Reshaping a minibinder for the cellulose biosynthesis protein BcsD

The binder covers a surface formed by helices and adjoining loops of BcsD, a cellulose biosynthesis protein from Morganellaceae. The patch mixes aromatic, aliphatic and charged side chains.

Target sequence, possibly one domain of the protein: MTQAENKLRDIGKDIAQRYPLPDSENIQSLESHINQVLTLFKWGFVTISPAMSELLLVHCAWPHFSANEEEANWRAASASVLEGLYEGWLTHQGGNDKMHVHRQATDAKDAFIFRYANSSSDK

Starting binder, 94 residues: SSEKIKELAREFYKKIKKEFKEKFPDIDEDQLEGAFLLLEFMLVAMEVLGGDWSDEKIDKFVDSMADIYFPEHKEEVKEKLKEFLKKVKEEKNQ

Predicted complex (target, then binder):
């Protein structure tokens, strides 16, 4: 939504463009290809699950660098970069321009939750 | 000024990539890139979200980065990262 979030999403999309995934035949292959890149960068790992016309992405073990009072800023910025990263990868795999990655609120501090879905499907 | 911070981070990476590959041949180039992508992203995030650049936060970030990506060369890397981050802090405060 904000200019700051858009700049961070653009960083994620640029990374996805520089590190494209091989063509993936199914969700298990997609998850494996993504995790190969995440492991190389030590950025944790992802679990991908289908849900109706959406994908649910749970990203665990993202690096933690902040002091306690900066944890919310680091988490918010990280979520924006990851939104761009996953959207860039998924669009390249054949997603259409109406499908987007958005963070989902969660109480878990050690994981991020994202949904890959049509942004106009809020009804 | 996020574009200035990106320029500083990328120039630092070019310099350090050459130096680290020569001094630390055990470092994987992809892991080095992963570390610097996080550094660039963190610096941009702090600039656009108005994060505090206290010496304590710089020290904690440098310690964590070195522990994760350069555990066998921790002290050399920490010195280089602190020098760079202080330069970026000075650029932000002008």

All structures and outcomes here are computed, not measured. Mutations are always in the binder, and each design is compared with the parent sequence, the best one so far.

What do K6R and L38I do, given that K6 lies against target I11 and L38 against target W43, W62, P63 and F65?

Prediction: The design ranks higher and becomes the parent sequence. R6 forms a salt bridge with target D14, despite nearing target R18, while I38 contacts target W43, F65 and W74. Either the charge pair or the altered fit among aromatic rings could be responsible.

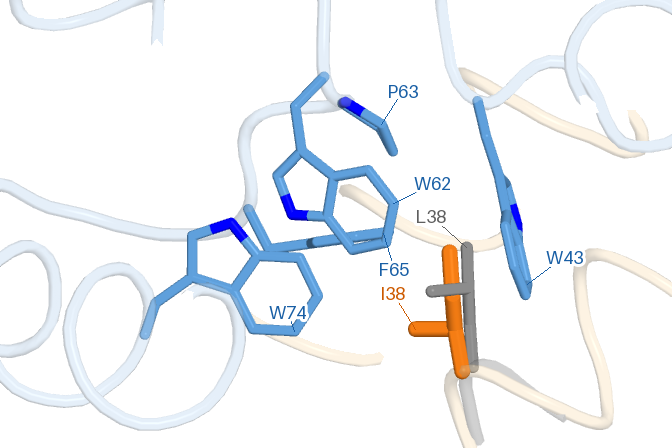
L38I by target W43, W62, P63, F65 and W74, with the old side chain gray, the new one orange and target residues blue. These views use one predicted model apiece and draw its polar contacts as dashes; the text follows the consensus of the predictions, so the two can differ.

What about R6Y with G34E? R6 pairs with target D14, and the backbone of G34 hydrogen-bonds to target W43.

Prediction: It scores far below the parent sequence, and neither new residue can be placed reliably. Tyrosine cannot keep the salt bridge, and glutamate may crowd a close backbone approach.

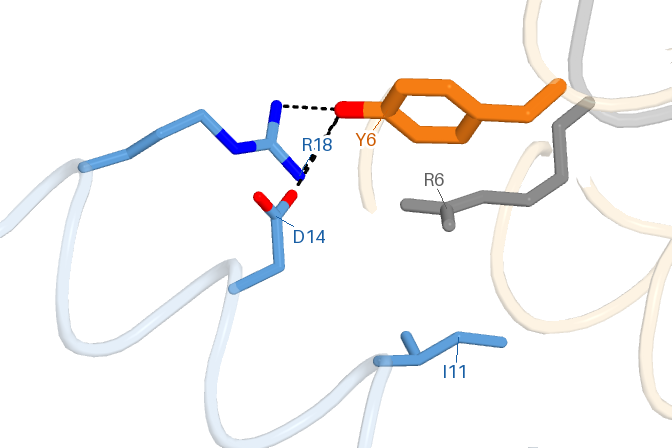
R6Y with target I11, D14 and R18.

How do M42L and V44G fare, when M42 rests on target W74 and V44 on target I11?

Prediction: This is expected to be a much weaker binder. L42 only grazes target W74, and G44 scarcely reaches target L8. Nonpolar contact shrinks at both sites, and glycine may also loosen the binder's second helix.

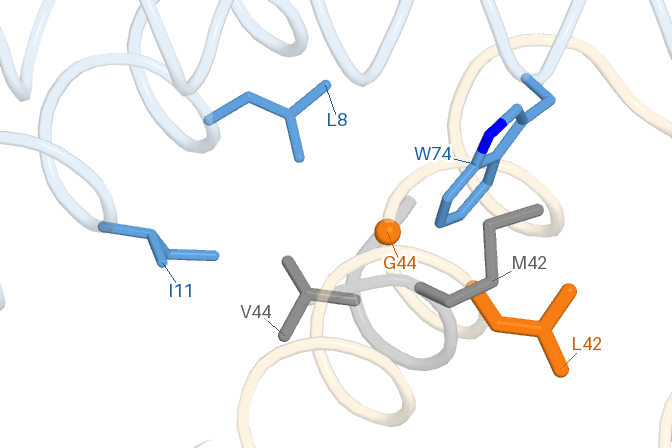
V44G and M42L with target L8, I11 and W74.

What follows from I38E alone, at a position touching target W43, F65 and W74?

Prediction: The design is inferior by the score. E38 keeps target F65 and W74 but loses W43, and G34 loses its hydrogen bond. A carboxylate is probably costly to bury among aromatic rings.

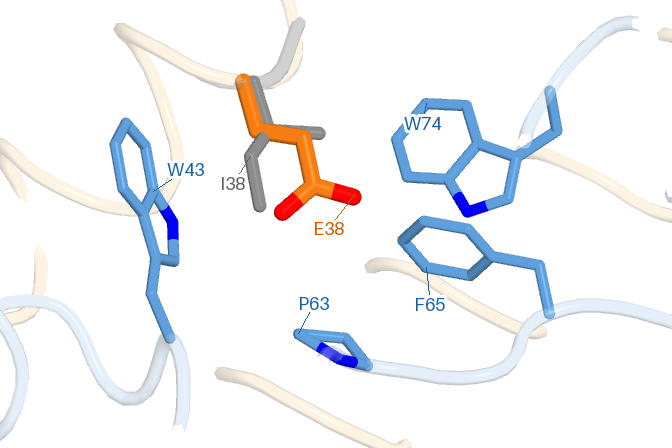
I38E with target W43, P63, F65 and W74.

And G34F with K60R? G34 bonds through its backbone to target W43, and K60 touches target A67.

Prediction: It is predicted to bind far worse. F34 meets target F41 and W43, and R60 gains a salt bridge to target E70, but R6 loses its own to target D14. Both replacements of G34 accompany large drops, suggesting little room there, although neither is tested alone.

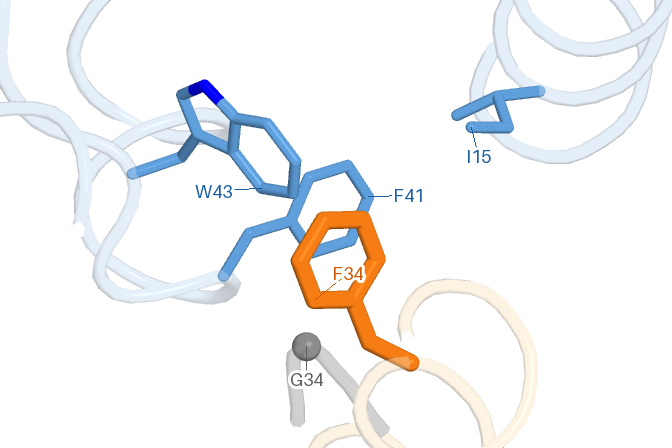
G34F with target I15, F41 and W43.

Where do I38V and V48L leave the design? I38 touches target W43, F65 and W74, and V48 touches target A4.

Prediction: It ranks lower. L48 adds contact with target K7, but V38 no longer reaches target W74. Valine may be too short for this site, though the leucine could share the blame.

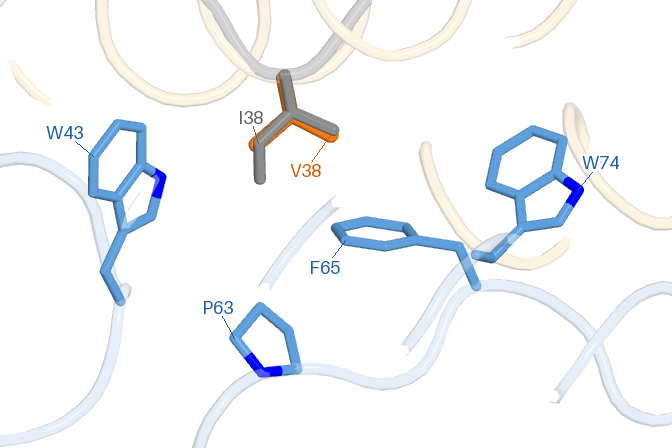
I38V with target W43, P63, F65 and W74.

What happens with M42F and K57Y, where M42 lies on target W74 and K57 forms a salt bridge with target E70?

Prediction: The score is about level, and the parent sequence stays. F42 still touches target W74, and Y57 touches target E70 without pairing charges. A ring seems acceptable at 42 and the salt bridge dispensable, unless the two effects cancel.

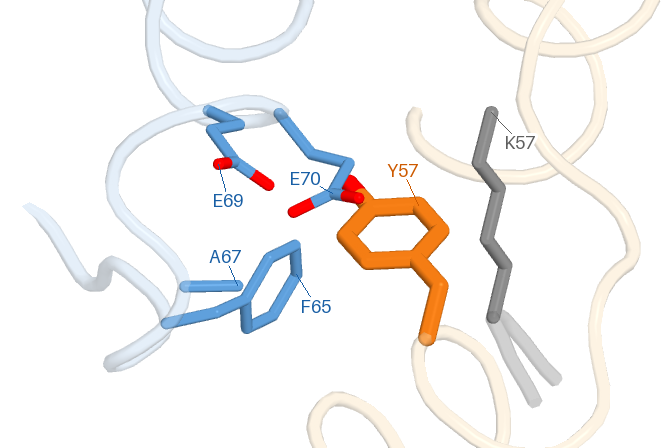
K57Y with target F65, A67, E69 and E70.

How about D30E and S64R? D30 touches target L40, while S64 touches target F65 and hydrogen-bonds to the backbone of target S66.

Prediction: The design scores below the parent sequence. E30 stays on target L40, and R64 stays on target F65 but bonds to the backbone of target H64 instead. Binder Q31 and G34 lose backbone hydrogen bonds, so the longer side chains may shift the fit.

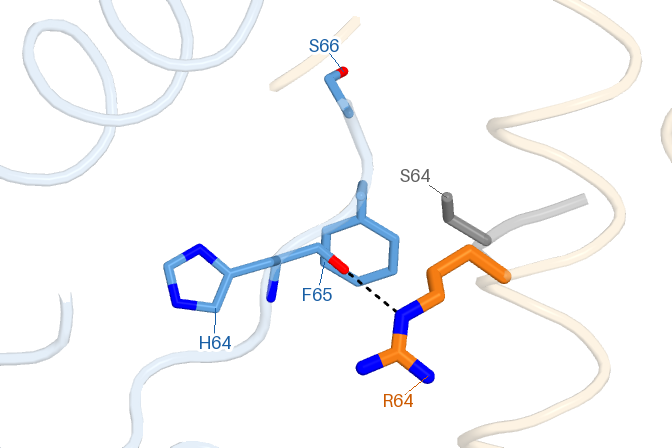
S64R with target H64, F65 and S66.

What comes of Q31E and F61I? Q31 touches target K42 and shares a backbone hydrogen bond with target L40, and F61 sits against target F65.

Prediction: The ranking is essentially unchanged, so neither mutation is kept. E31 gains a salt bridge to target K42 but loses the backbone bond, and I61 makes no lasting target contact. Gain and loss may offset each other.

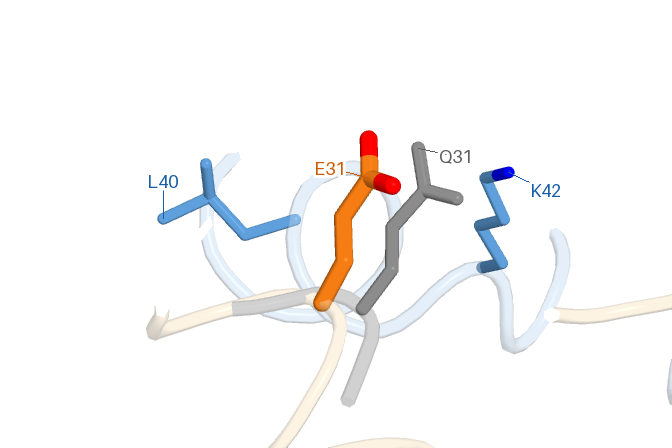
Q31E with target L40 and K42.

What if M42I, at the contact with target W74, joins S64T, at the contact with target F65 and S66?

Prediction: The design is far inferior by the score. I42 and T64 still touch target W74 and F65 respectively, but the hydrogen bond to target S66 disappears, as does that of Q31 to target L40. Both newcomers branch at the beta carbon, which may strain their helices; the contacts alone hardly explain so large a drop.

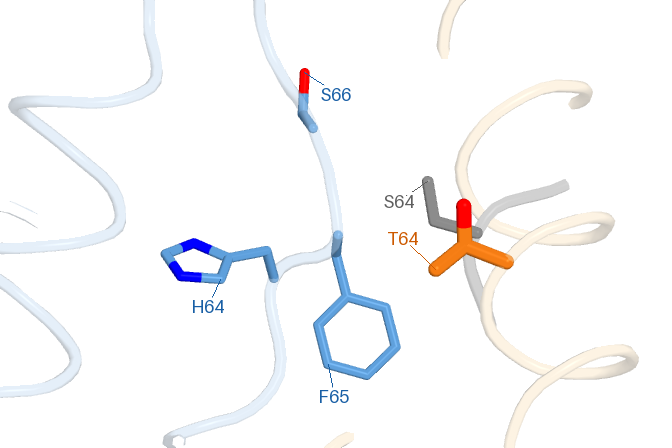
S64T with target H64, F65 and S66.

How do F41R and Y69M compare? Binder F41 nestles against target I11, W62, W74 and V81, while Y69 touches target K42 and hydrogen-bonds to the backbone of target F41.

Prediction: A much weaker binder is expected, with no dependable placement for either residue. Arginine would bring charge into a hydrophobic pocket, and methionine lacks tyrosine's hydroxyl, so both may contribute.

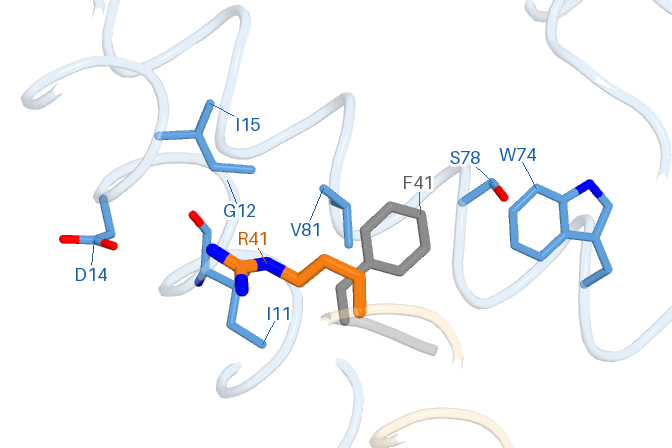
F41R, laid onto the parent sequence's pose, with target I11, G12, D14, I15, W74, S78 and V81.

What does V44T do by itself, where valine meets target I11?

Prediction: It is predicted to bind worse, although T44 still meets target I11. Threonine is nearly valine's shape, so the likely cost is a polar hydroxyl replacing a methyl at a nonpolar contact.

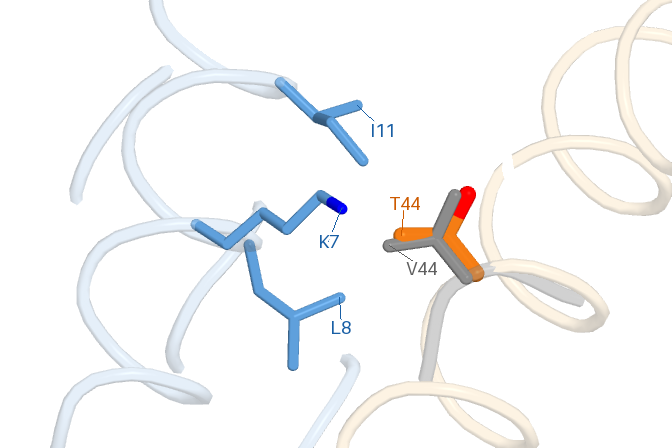
V44T with target K7, L8 and I11.

What about R10I with E33R? R10 pairs with target D14 and lies near target R18, while E33 hydrogen-bonds to target Y19 and touches target F41.

Prediction: The design ranks lower. I10 has no consistent partner, and R33 keeps target Y19 but loses F41. The missing salt bridge may matter, as may a new positive charge in the neighborhood of target R18.

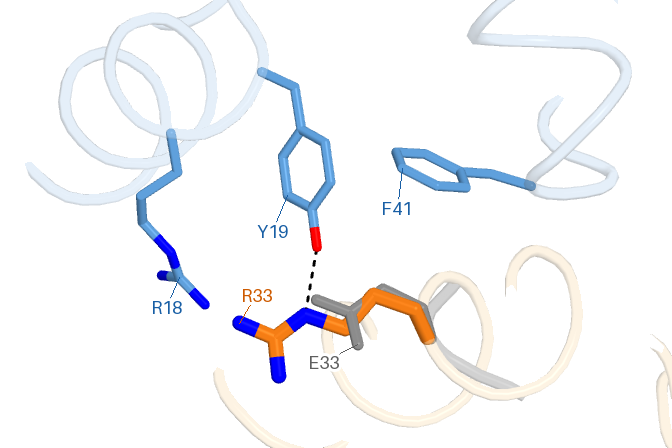
E33R with target R18, Y19 and F41.

And R10F with K57M, replacing residues that form salt bridges to target D14 and E70 respectively?

Prediction: This scores below the parent sequence. F10 finds no stable contact, and M57 merely touches target E70. Since the earlier design with K57Y holds level without that charge, losing R10 is the likelier cause.

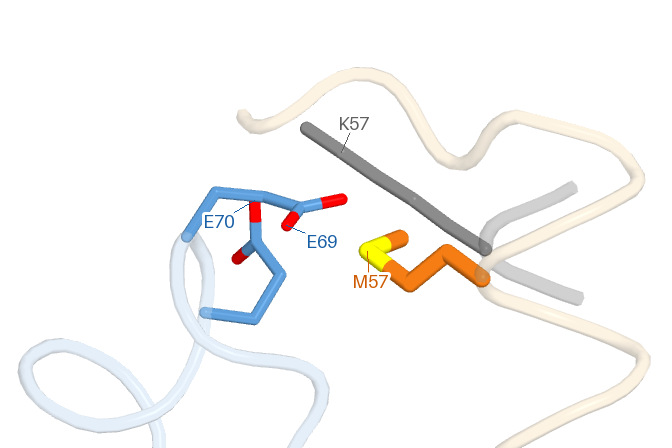
K57M with target E69 and E70.

How does I68F fare alone? I68 touches target F65, and its backbone hydrogen-bonds to target K42.

Prediction: It is expected to be a stronger binder and becomes the parent sequence. F68 keeps both interactions and also lies against target K42 and P63, while binder Y69 gains a hydrogen bond to target W43. The broader ring probably fills space between the target's loops.

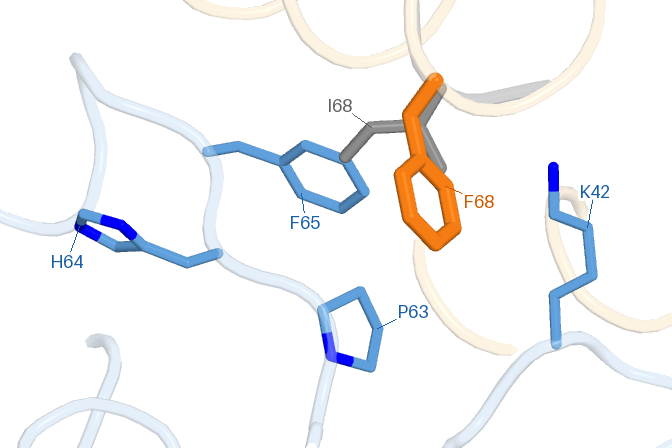
I68F with target K42, P63, H64 and F65.

What results from F41M and K57R? Binder F41 now touches target I11, W62, W74, S78 and V81, while K57 has no persistent contact.

Prediction: The two sequences score about alike, and the parent is retained. M41 touches only target W62 and V81, while R57 reaches target A67 and E70. The pocket apparently accepts a nonaromatic hydrophobic residue, though R57 could mask a loss.

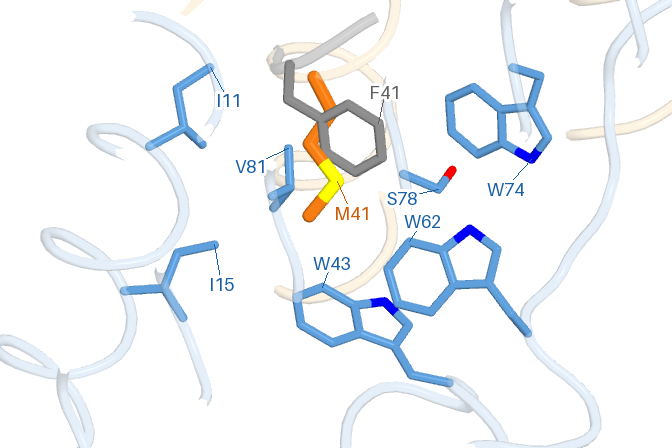
F41M with target I11, I15, W43, W62, W74, S78 and V81.

What of M46A with Y69W? M46 has no regular target partner, whereas Y69 hydrogen-bonds to target W43 and the backbone of target F41, and touches target K42 and F65.

Prediction: The design is inferior by the score. A46 likewise has no partner, and W69 adds target P63 but loses the bond to target W43. Tyrosine may fit this loop better, or alanine may weaken the binder's own packing.

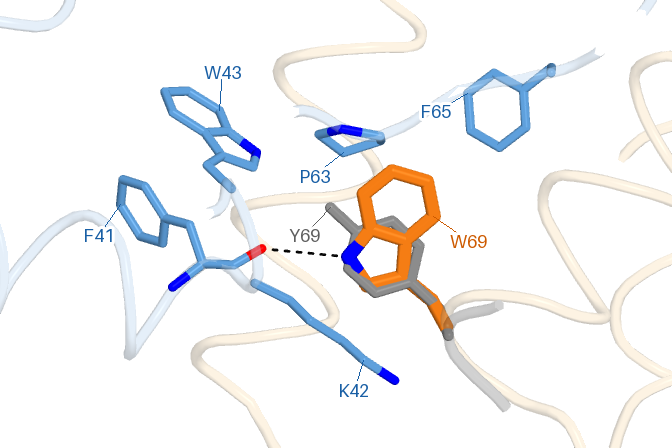
Y69W with target F41, K42, W43, P63 and F65.

What is the effect of L49S, where leucine just brushes target A4 and N73?

Prediction: The rank hardly moves, and the mutation is not carried forward. S49 makes no sustained contact, suggesting that this edge position contributes little here.

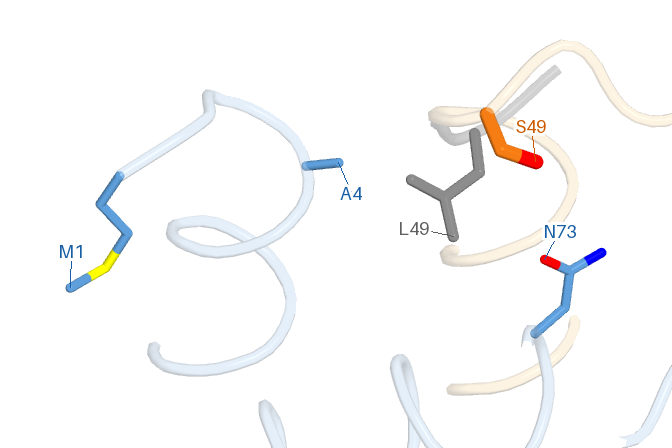
L49S with target M1, A4 and N73.

How do F41I and M42Y work together? Binder F41 contacts target I11, W62, W74, S78 and V81, and M42 contacts target W74.

Prediction: The design is superior by the score, and both mutations are kept. I41 retains target W62, W74 and V81, while Y42 only skims target W74. Binder R6, I38 and V48 gain contacts with target I11, W62 and L8 respectively. The binder may settle more snugly, but neither mutation can be credited alone.

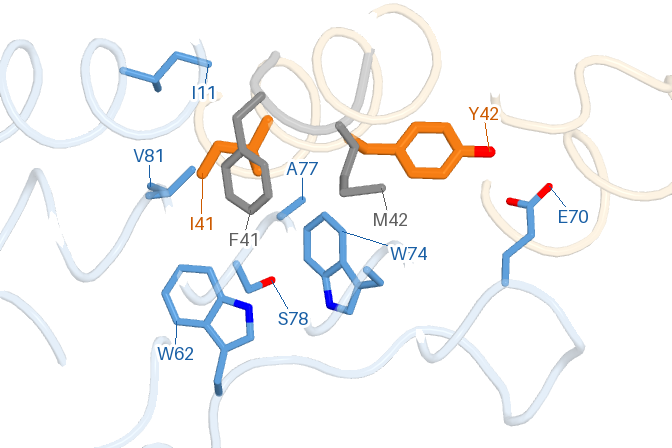
F41I and M42Y with target I11, W62, E70, W74, A77, S78 and V81.

This design is the best overall. Carrying K6R, L38I, F41I, M42Y and I68F, it ranks far above the start, and its interface is predicted with confidence.

Final binder: SSEKIRELAREFYKKIKKEFKEKFPDIDEDQLEGAFLILEIYLVAMEVLGGDWSDEKIDKFVDSMADFYFPEHKEEVKEKLKEFLKKVKEEKNQ

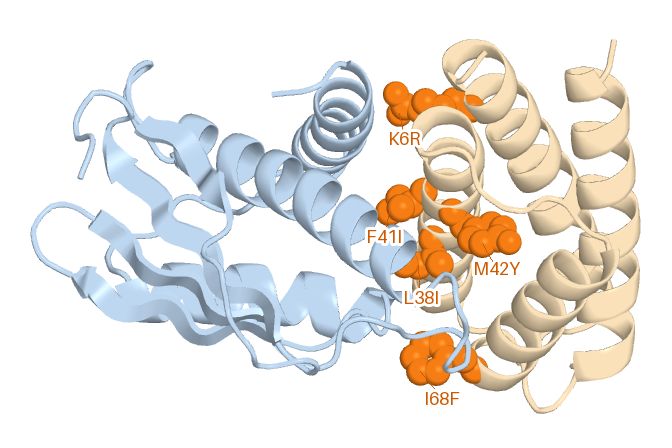
The whole final complex, with the target pale blue, the binder pale orange and side chains that differ from the start as orange spheres.

What does this target want from a binder? The predictions favor a hydrophobic second helix, with L37 against target I15, F41 and W43, I38 among the target's aromatic rings, I41 by target W62, W74 and V81, and V44 on target I11. Phenylalanine and methionine also appear workable at 41. On the third helix, they favor phenylalanine at 68 beside target K42 and P63, with S64 and Y69 supplying hydrogen bonds to the target's loops. Arginines at 6 and 10, near target D14, seem worth keeping, while positions 49 and 57 look more forgiving.

The clearest things to avoid, each tested alone, are a negative charge at 38 and a polar side chain at 44. Evidence from paired mutations also argues against replacing G34, putting a charge at 41, lengthening or branching S64, and using leucine or isoleucine at 42, where methionine and aromatic rings accompany better predictions.